# Side-chain swaps in a nanobody against the At2g41451 GT92 domain

The target was the GT92 domain of glycosyltransferase-like At2g41451 from Arabidopsis thaliana.

Target sequence: QTLPWIFYHKVIGVETFYLFVEGTAASPNVSRVLETIPGVNVIYRTRELEEEQAKSRIWNETWLEKFFYKPCNYELFVKQNLNMEMAITMARDAGMDWILHLDTDELVHPSGTREYSLRNLLRDVPADVDEVIFTNYESSVERDDIKEPFTEVSMFKKNFKHLPREVYYGNYKEATRGNPNYFLTYANGKSAARIQDHLRPNGAHRWHNYKTYPNIKELDEAAILHYTYSKFSDLTS

Starting nanobody (VHH), numbered sequentially along the chain: QLQLVESGGGLVQAGGSMRLSCAASRNIIAYLIGWHRQAPGKQRELVAKIKNENTSYADSVKGRFTISRDNTKNTVYLQMNSLKVEDTAVYYCAALDIWRSKVYWGQGTQVTVSS

Predicted starting complex, target first:
Amino acid sequence: QTLPWIFYHKVIGVETFYLFVEGTAASPNVSRVLETIPGVNVIYRTRELEEEQAKSRIWNETWLEKFFYKPCNYELFVKQNLNMEMAITMARDAGMDWILHLDTDELVHPSGTREYSLRNLLRDVPADVDEVIFTNYESSVERDDIKEPFTEVSMFKKNFKHLPREVYYGNYKEATRGNPNYFLTYANGKSAARIQDHLRPNGAHRWHNYKTYPNIKELDEAAILHYTYSKFSDLTS
Amino acid sequence: QLQLVESGGGLVQAGGSMRLSCAASRNIIAYLIGWHRQAPGKQRELVAKIKNENTSYADSVKGRFTISRDNTKNTVYLQMNSLKVEDTAVYYCAALDIWRSKVYWGQGTQVTVSS
């Protein structure tokens, strides 16, 4: 799924990718292929990487600190923010203007642009805007035999941000395993930030700045298509 | 994979001092380090922990024990002052690898405080 994801985003204008890989994605057969793609930079999770991340500006910050001792899902949150932090430096050194954090099950969908181009969209963002938010749409699984979700899933629903929590939580309580915040992450979307001095991660979905409050704009011209469930059985488990 | 070796334990009189050392087999900057102890017939309990310069202590040892680290020597220390008989226990060094959700333990070192 990573190759289709990369080429899709290349087509809409993403020049440079920083892929933080571990586990099976770090195997030589997979990672060597990724490294051959122009603009793709593969970063392996090694002890050296973890030592550098432990020296980062955000390592001891209060908003991140509380997640270091939590199980499972919170370790991913810590990893994501530390990866985003390192990516700022790499993207700045490579001369990039914008940085965006995406999961590999998400596509940026610039449907409101004349050229279907994220590059053109971001170029036209006024210079005083520091961060743009892309709202999310969640895939709707119509069949249980889907193998290529990026090409086979065509139905999406607007996120549940406008619904009372009791309504959406109650309707899906078994699937959420009693987590009232299960669907809140699906309302967050993602954002791109203009690379600038003092830029920092602000959770896995946003960016902030140590010195200034960022000027943030939600764009109607693009959205995030989130493919969380590739088949109906994954949803009901 | 990560090996931890405690040293510095032994017999000490009440009111005395002792310093424990935990030598790691590799760089520990990215690990969350703590000292635990287990008295006979009791559950293992956290005594002190350190993350970079941030330290935390159990109420029973605050003001008497100090945790510190020397990253150039891959070593964590527990300075124990004003020791009490109830501090008698096996003391264990522990290192938490948050990225793999794994805790590495040392073999332990005996501290015996005599009245």

No experiments stand behind the structures or binding outcomes described here; all are computed predictions.

## CDR2 and the charged contacts of CDR1 and CDR3

In the N54R variant, predicted binding was about as strong as in the parent sequence, meaning the best design so far, here the starting nanobody. In CDR2, N54 had only grazed target N60, whereas the longer arginine hydrogen-bonded to target T62 and lay against target E65. These added contacts brought no clear benefit, and the swap was not kept.

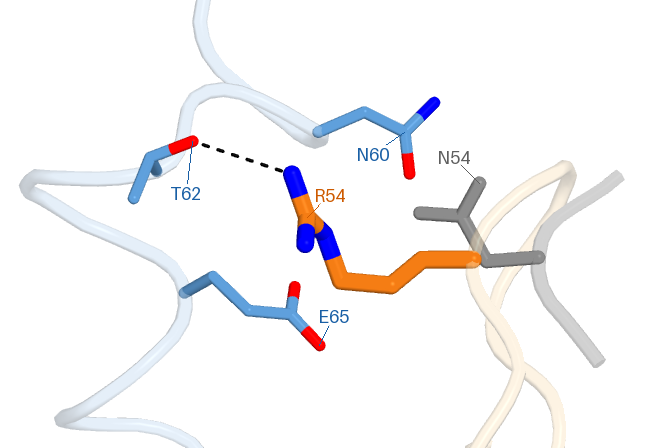
Close-up of N54R with target N60, T62 and E65, showing the old side chain in gray, the new one in orange and target residues in blue. Each close-up shows one of several predicted models, with close polar atoms joined by dashes; only those that persist from model to model count as bonds in the text.

In comparison to the parent sequence, the binder carrying N52M showed a predicted loss of affinity. N52 in CDR2 had rested against target N60, but with methionine the binder could not be placed reliably. A small polar residue may have suited that contact better in this sequence, which remained the parent.

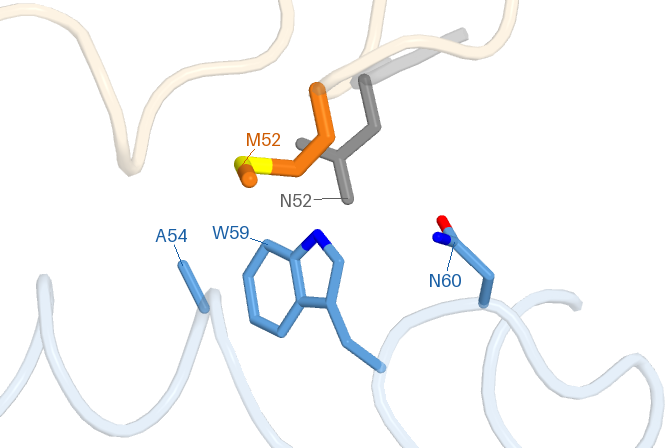
The N52M swap with target A54, W59 and N60.

For the CDR1 swap N27K, the affinity prediction was essentially flat. A marginal contact with target E51 became close packing and a salt bridge, and CDR2 gained contacts with target W59 and N60. The charge pair may have done little more than repay the cost of displacing water, and N27 was retained.

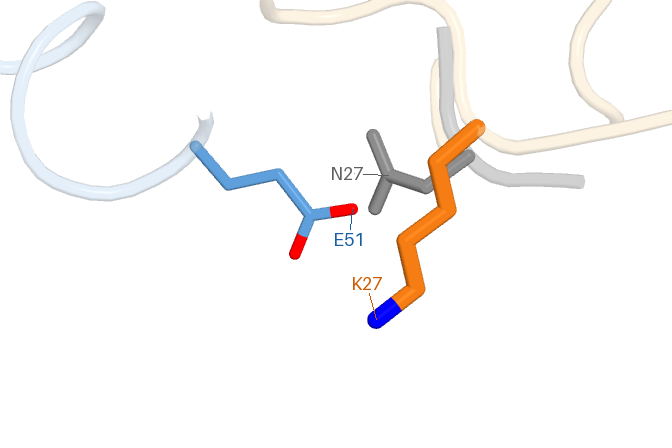
The N27K swap beside target E51.

In the D97A variant, modelled binding was weaker than in the parent sequence. D97 in CDR3 had formed a salt bridge with target R47, although it also sat near the like charge of target E50. Alanine removed the charge and gave no dependable binding geometry, suggesting that the aspartate had been useful on balance. The swap was dropped.

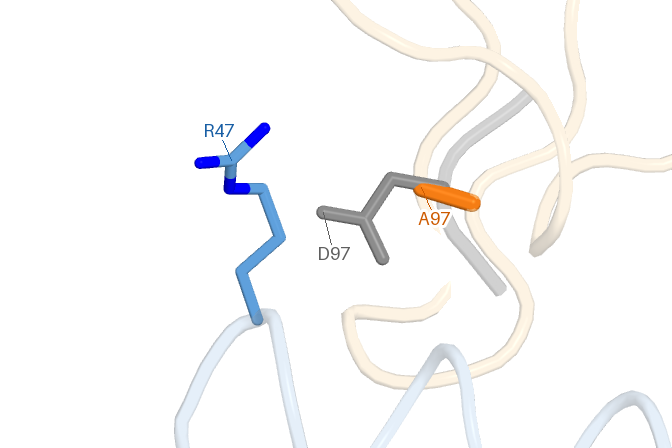
The D97A swap beside target R47.

## The surfaces around target F68 and W59

Compared with the parent sequence, the binder carrying A30T, L32I and N54R showed a loss of predicted affinity. In CDR1, A30 had lain against target E50 and L32 against target F68 and Y69. The new complex was too uncertain for its contacts to be read. N54R had been neutral alone, but neither CDR1 swap was isolated, so the cause remained open and the design was set aside.

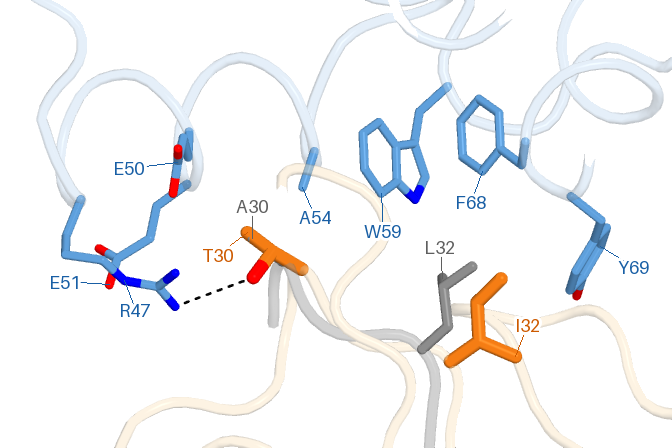
The A30T and L32I swaps with target R47, E50, E51, A54, W59, F68 and Y69.

For the combination of L32I, N54R and W99F, predicted affinity went up. I32 preserved the packing against target F68 and Y69, and R54 settled against target N60. In CDR3, F99 kept the tryptophan's contacts with target R45, E50, W59 and K79, added Q53 and L82, and hydrogen-bonded through its backbone to K79. Binder K49 also gained a salt bridge to target E65 and a hydrogen bond to target Y69. No single swap could be credited, and all three entered the new parent sequence.

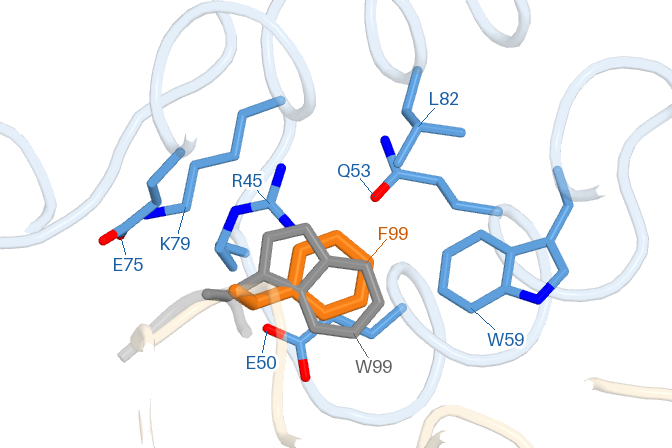
The W99F swap with target R45, E50, Q53, W59, E75, K79 and L82.

In the F99R variant, predicted binding was far weaker than in the parent sequence, and no reliable placement emerged. The phenylalanine ring had fitted among hydrophobic target W59 and L82 and the long side chains of target R45, E50 and K79. Arginine probably sacrificed that packing while bringing a positive charge near R45 and K79. F99 stayed.

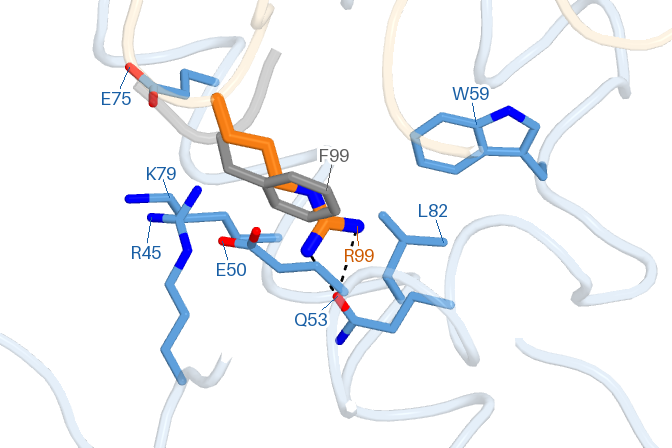
The F99R swap with target R45, E50, Q53, W59, E75, K79 and L82.

Relative to the parent sequence, which now held I32, R54 and F99, the binder carrying N52M showed a large gain in predicted affinity. Here N52 had hydrogen-bonded to the backbone of target A54, and methionine instead spread across target A54, K55 and W59, a surface plausibly suited to a flexible nonpolar chain. Binder K51 and E53 gained hydrogen bonds to target N60, while losses included the salt bridge from binder K49 to target E65. The same swap had been unfavorable in the starting nanobody, so its value evidently depended on the surrounding sequence. M52 was carried forward.

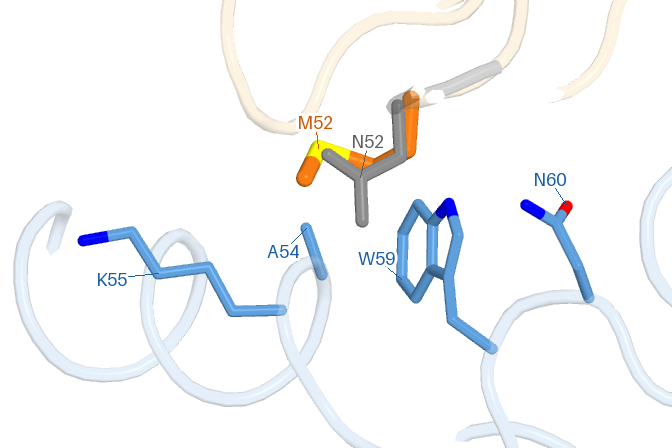
The N52M swap with target A54, K55, W59 and N60.

## Contacts with target R47, E65 and K79

For the CDR1 swap Y31D, predicted affinity went down. Y31 by now only brushed target R47, and aspartate formed a salt bridge with it. Despite some other gains, binder R26 lost its packing against R47, I29 left target K55, and K51 lost its salt bridge to target E65. The new charge pair may have come at the expense of the wider fit, and it was not adopted.

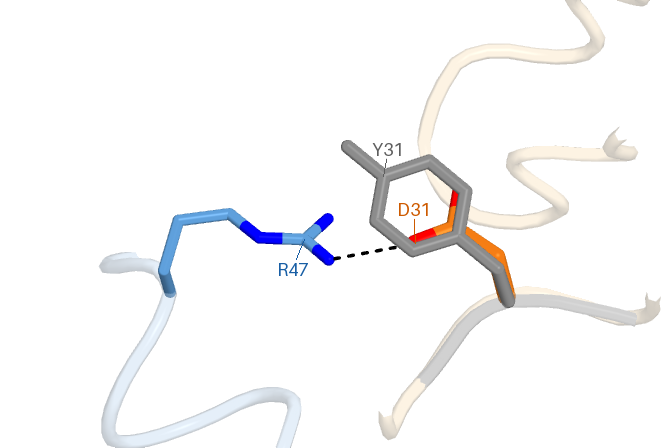
The Y31D swap beside target R47.

In the R54L variant, computed binding was about as strong as in the parent sequence. Leucine gave up arginine's hydrogen bond to the backbone of target N60 but lay against both N60 and target E65, while binder K51 lost its contacts with E65. A positive charge at position 54 thus seemed dispensable if the side chain still packed well. R54 remained in place.

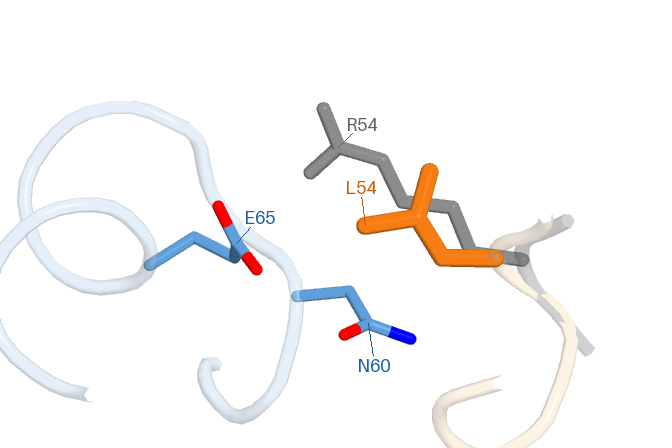
The R54L swap with target N60 and E65.

In comparison to the parent sequence, the binder carrying the reversion F99W showed no appreciable change in predicted affinity. Tryptophan contacted target R45, E50, W59 and K79, but lacked the contact with target L82 and the backbone hydrogen bond to K79. Either aromatic ring apparently served in this background, and F99 was retained.

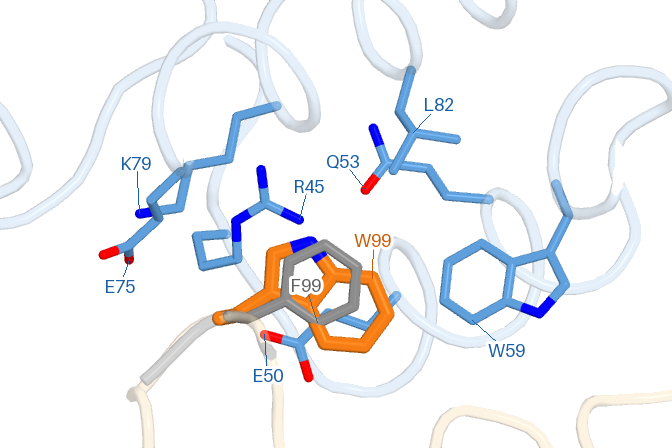
The F99W swap with target R45, E50, Q53, W59, E75, K79 and L82.

For K51W in CDR2, the affinity prediction fell sharply. Lysine had hydrogen-bonded to target N60 and the backbone of target W59, formed a salt bridge with target E65, and laid its chain along W59, E65 and target F68. Tryptophan kept only the packing against E65 and F68. The bulky ring presumably could not replace a slender chain with a charged tip, and the swap was rejected.

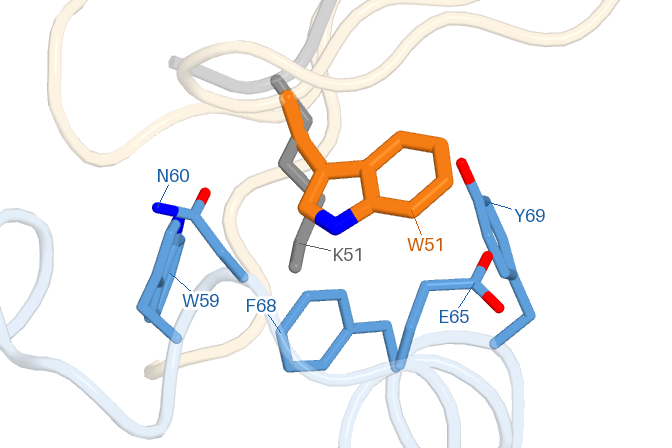
The K51W swap with target W59, N60, E65, F68 and Y69.

In the Y31L variant, predicted binding was slightly stronger than in the parent sequence. Tyrosine had made only glancing contact with target R47, and leucine had no persistent partner on the target, so the contacts did not explain the small gain. L31 joined the parent sequence.

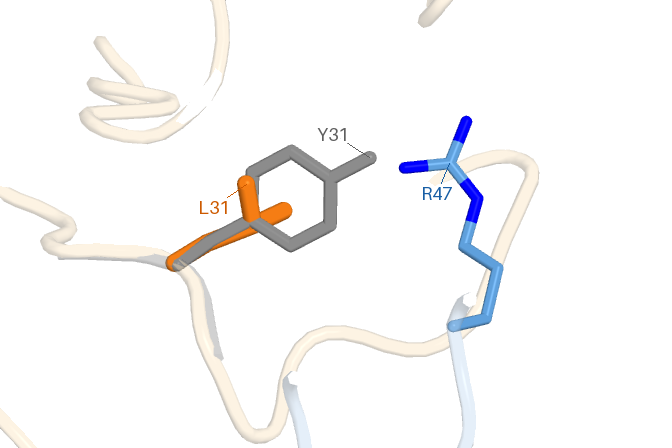
The Y31L swap beside target R47.

## The target loop at N60 and its surroundings

Compared with the parent sequence, the binder carrying the reversion R54N showed a predicted loss of affinity. Asparagine still touched target N60 but lost the hydrogen bond to its backbone, and binder K51 lost its salt bridge to target E65, although binder N27 gained contacts with target E51. Arginine, neutral in the starting nanobody, therefore appeared useful in this setting and was kept.

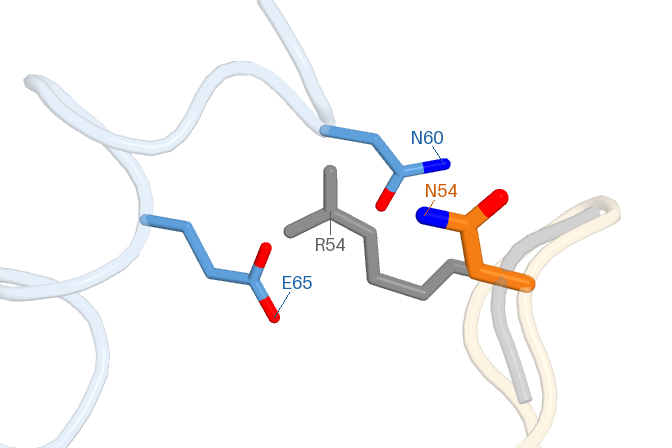
The R54N swap with target N60 and E65.

For the CDR2 swap E53Y, predicted affinity declined. Glutamate had hydrogen-bonded to target N60, which tyrosine scarcely reached, and the neighboring binder residue M52 lost its packing against target A54 and W59. The larger ring may have disturbed how the loop sat on the target. E53 was retained.

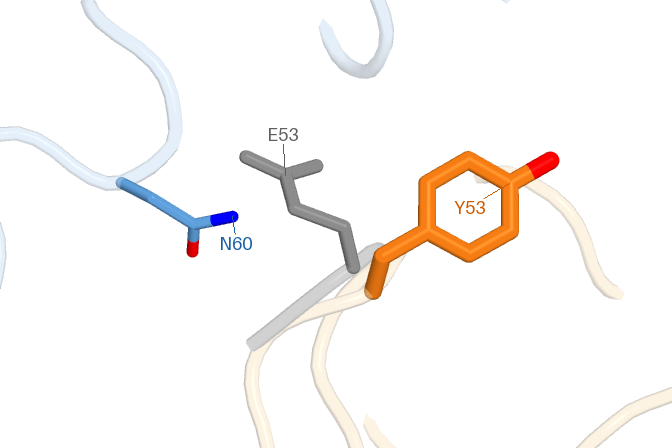
The E53Y swap beside target N60.

In the variant combining K51L, E53Q and F99Y, modelled binding was far weaker than in the parent sequence. L51 rested against target W59 and E65 without any of lysine's hydrogen bonds or its salt bridge. Q53 hydrogen-bonded through its backbone to target N60, while Y99 kept the ring's packing and added hydrogen bonds to target Q53 and the backbone of target E50. Losing K51 was a plausible cause, given K51W, but this design did not separate the swaps. None was kept.

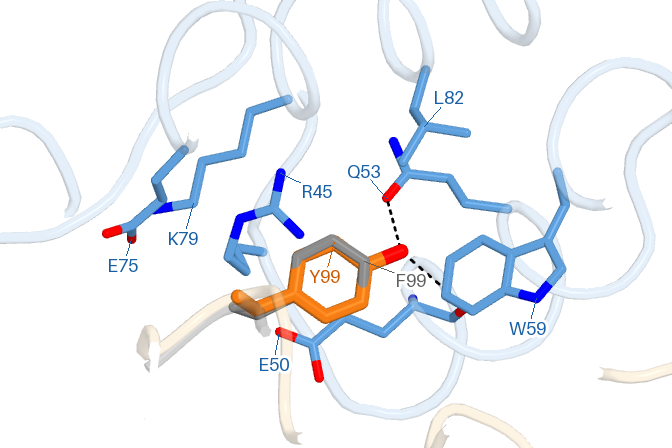
The F99Y swap with target R45, E50, Q53, W59, E75, K79 and L82.

Relative to the parent sequence, the binder carrying R54S showed a loss of computed affinity. Serine made only faint contact with target N60, where arginine had both packed and hydrogen-bonded. Binder E53 also lost its hydrogen bond to N60, and I29 its contact with target K55. Serine was probably too short to support this part of the interface, and the parent sequence stood.

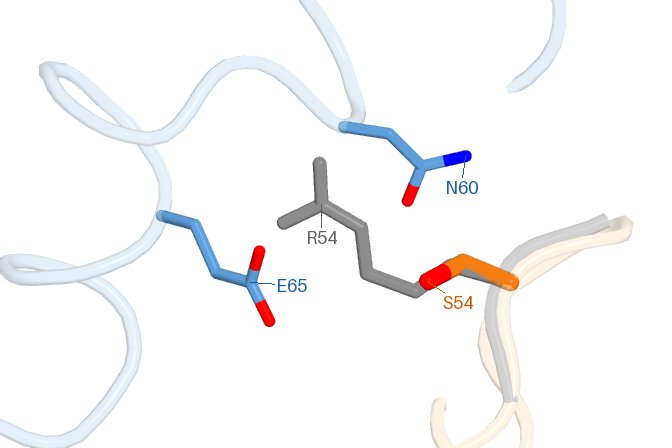
The R54S swap with target N60 and E65.

For R54T, predicted affinity dropped steeply. Threonine hydrogen-bonded to target N60 but did not reproduce arginine's packing or its bond to the backbone. Although some contacts appeared elsewhere, binder K51 lost its backbone hydrogen bond to N60, and I29 and I32 parted from target K55 and Y69, respectively. Since leucine had been tolerated and serine had cost less, a short side chain branching next to the backbone may have been especially awkward. The swap was discarded.

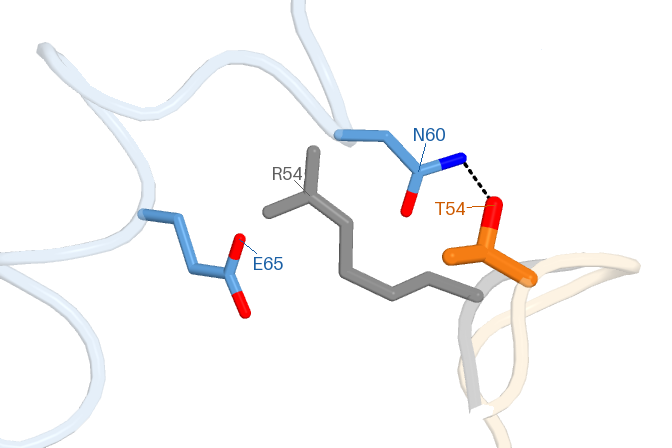
The R54T swap with target N60 and E65.

## The interface as a whole

The best design carried Y31L, L32I, N52M, N54R and W99F. It was predicted to bind far better than the starting nanobody, and its interface was modelled with confidence.

Final nanobody sequence: QLQLVESGGGLVQAGGSMRLSCAASRNIIALIIGWHRQAPGKQRELVAKIKMERTSYADSVKGRFTISRDNTKNTVYLQMNSLKVEDTAVYYCAALDIFRSKVYWGQGTQVTVSS

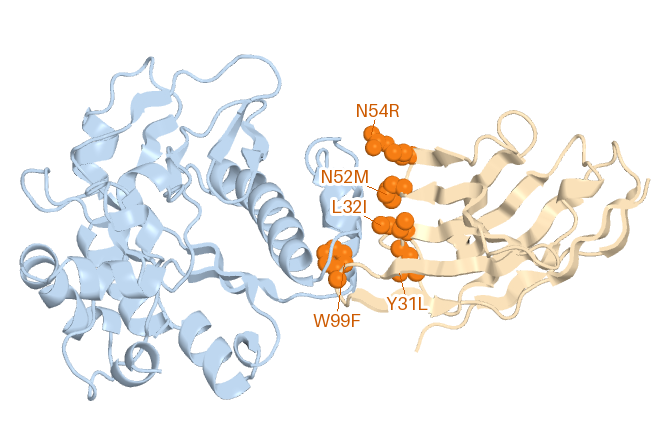
The whole final complex, with the target in pale blue, the binder in pale orange and side chains that differ from the start as orange spheres.

The predictions favored a binder that engaged target W59 and its neighbors from both CDR2 and CDR3. At binder position 51 they favored lysine, which combined packing with polar bonds to target W59, N60 and E65. At position 99 they favored an aromatic ring, either phenylalanine or tryptophan, among target R45, E50, W59 and K79. Methionine at 52 gave a large predicted gain on the surface formed by target A54, K55 and W59, but only in the background containing I32, R54 and F99. Beside target N60, the preferred residues were glutamate at 53 and arginine at 54, where leucine did about as well. In CDR1, I29 lay against target E51 and K55 and I32 covered target F68 and Y69, while leucine was slightly preferred at 31 without a steady contact.

The predictions disfavored arginine at 99, replacing K51 with a hydrophobic residue, tyrosine at 53, aspartate at 31 and, in the starting sequence, alanine at 97. In the later background they also disfavored short polar residues at 54, especially threonine. New salt bridges from CDR1 brought no predicted benefit, and the modelled target appeared instead to reward close packing around its W59 together with intact hydrogen bonds to its N60.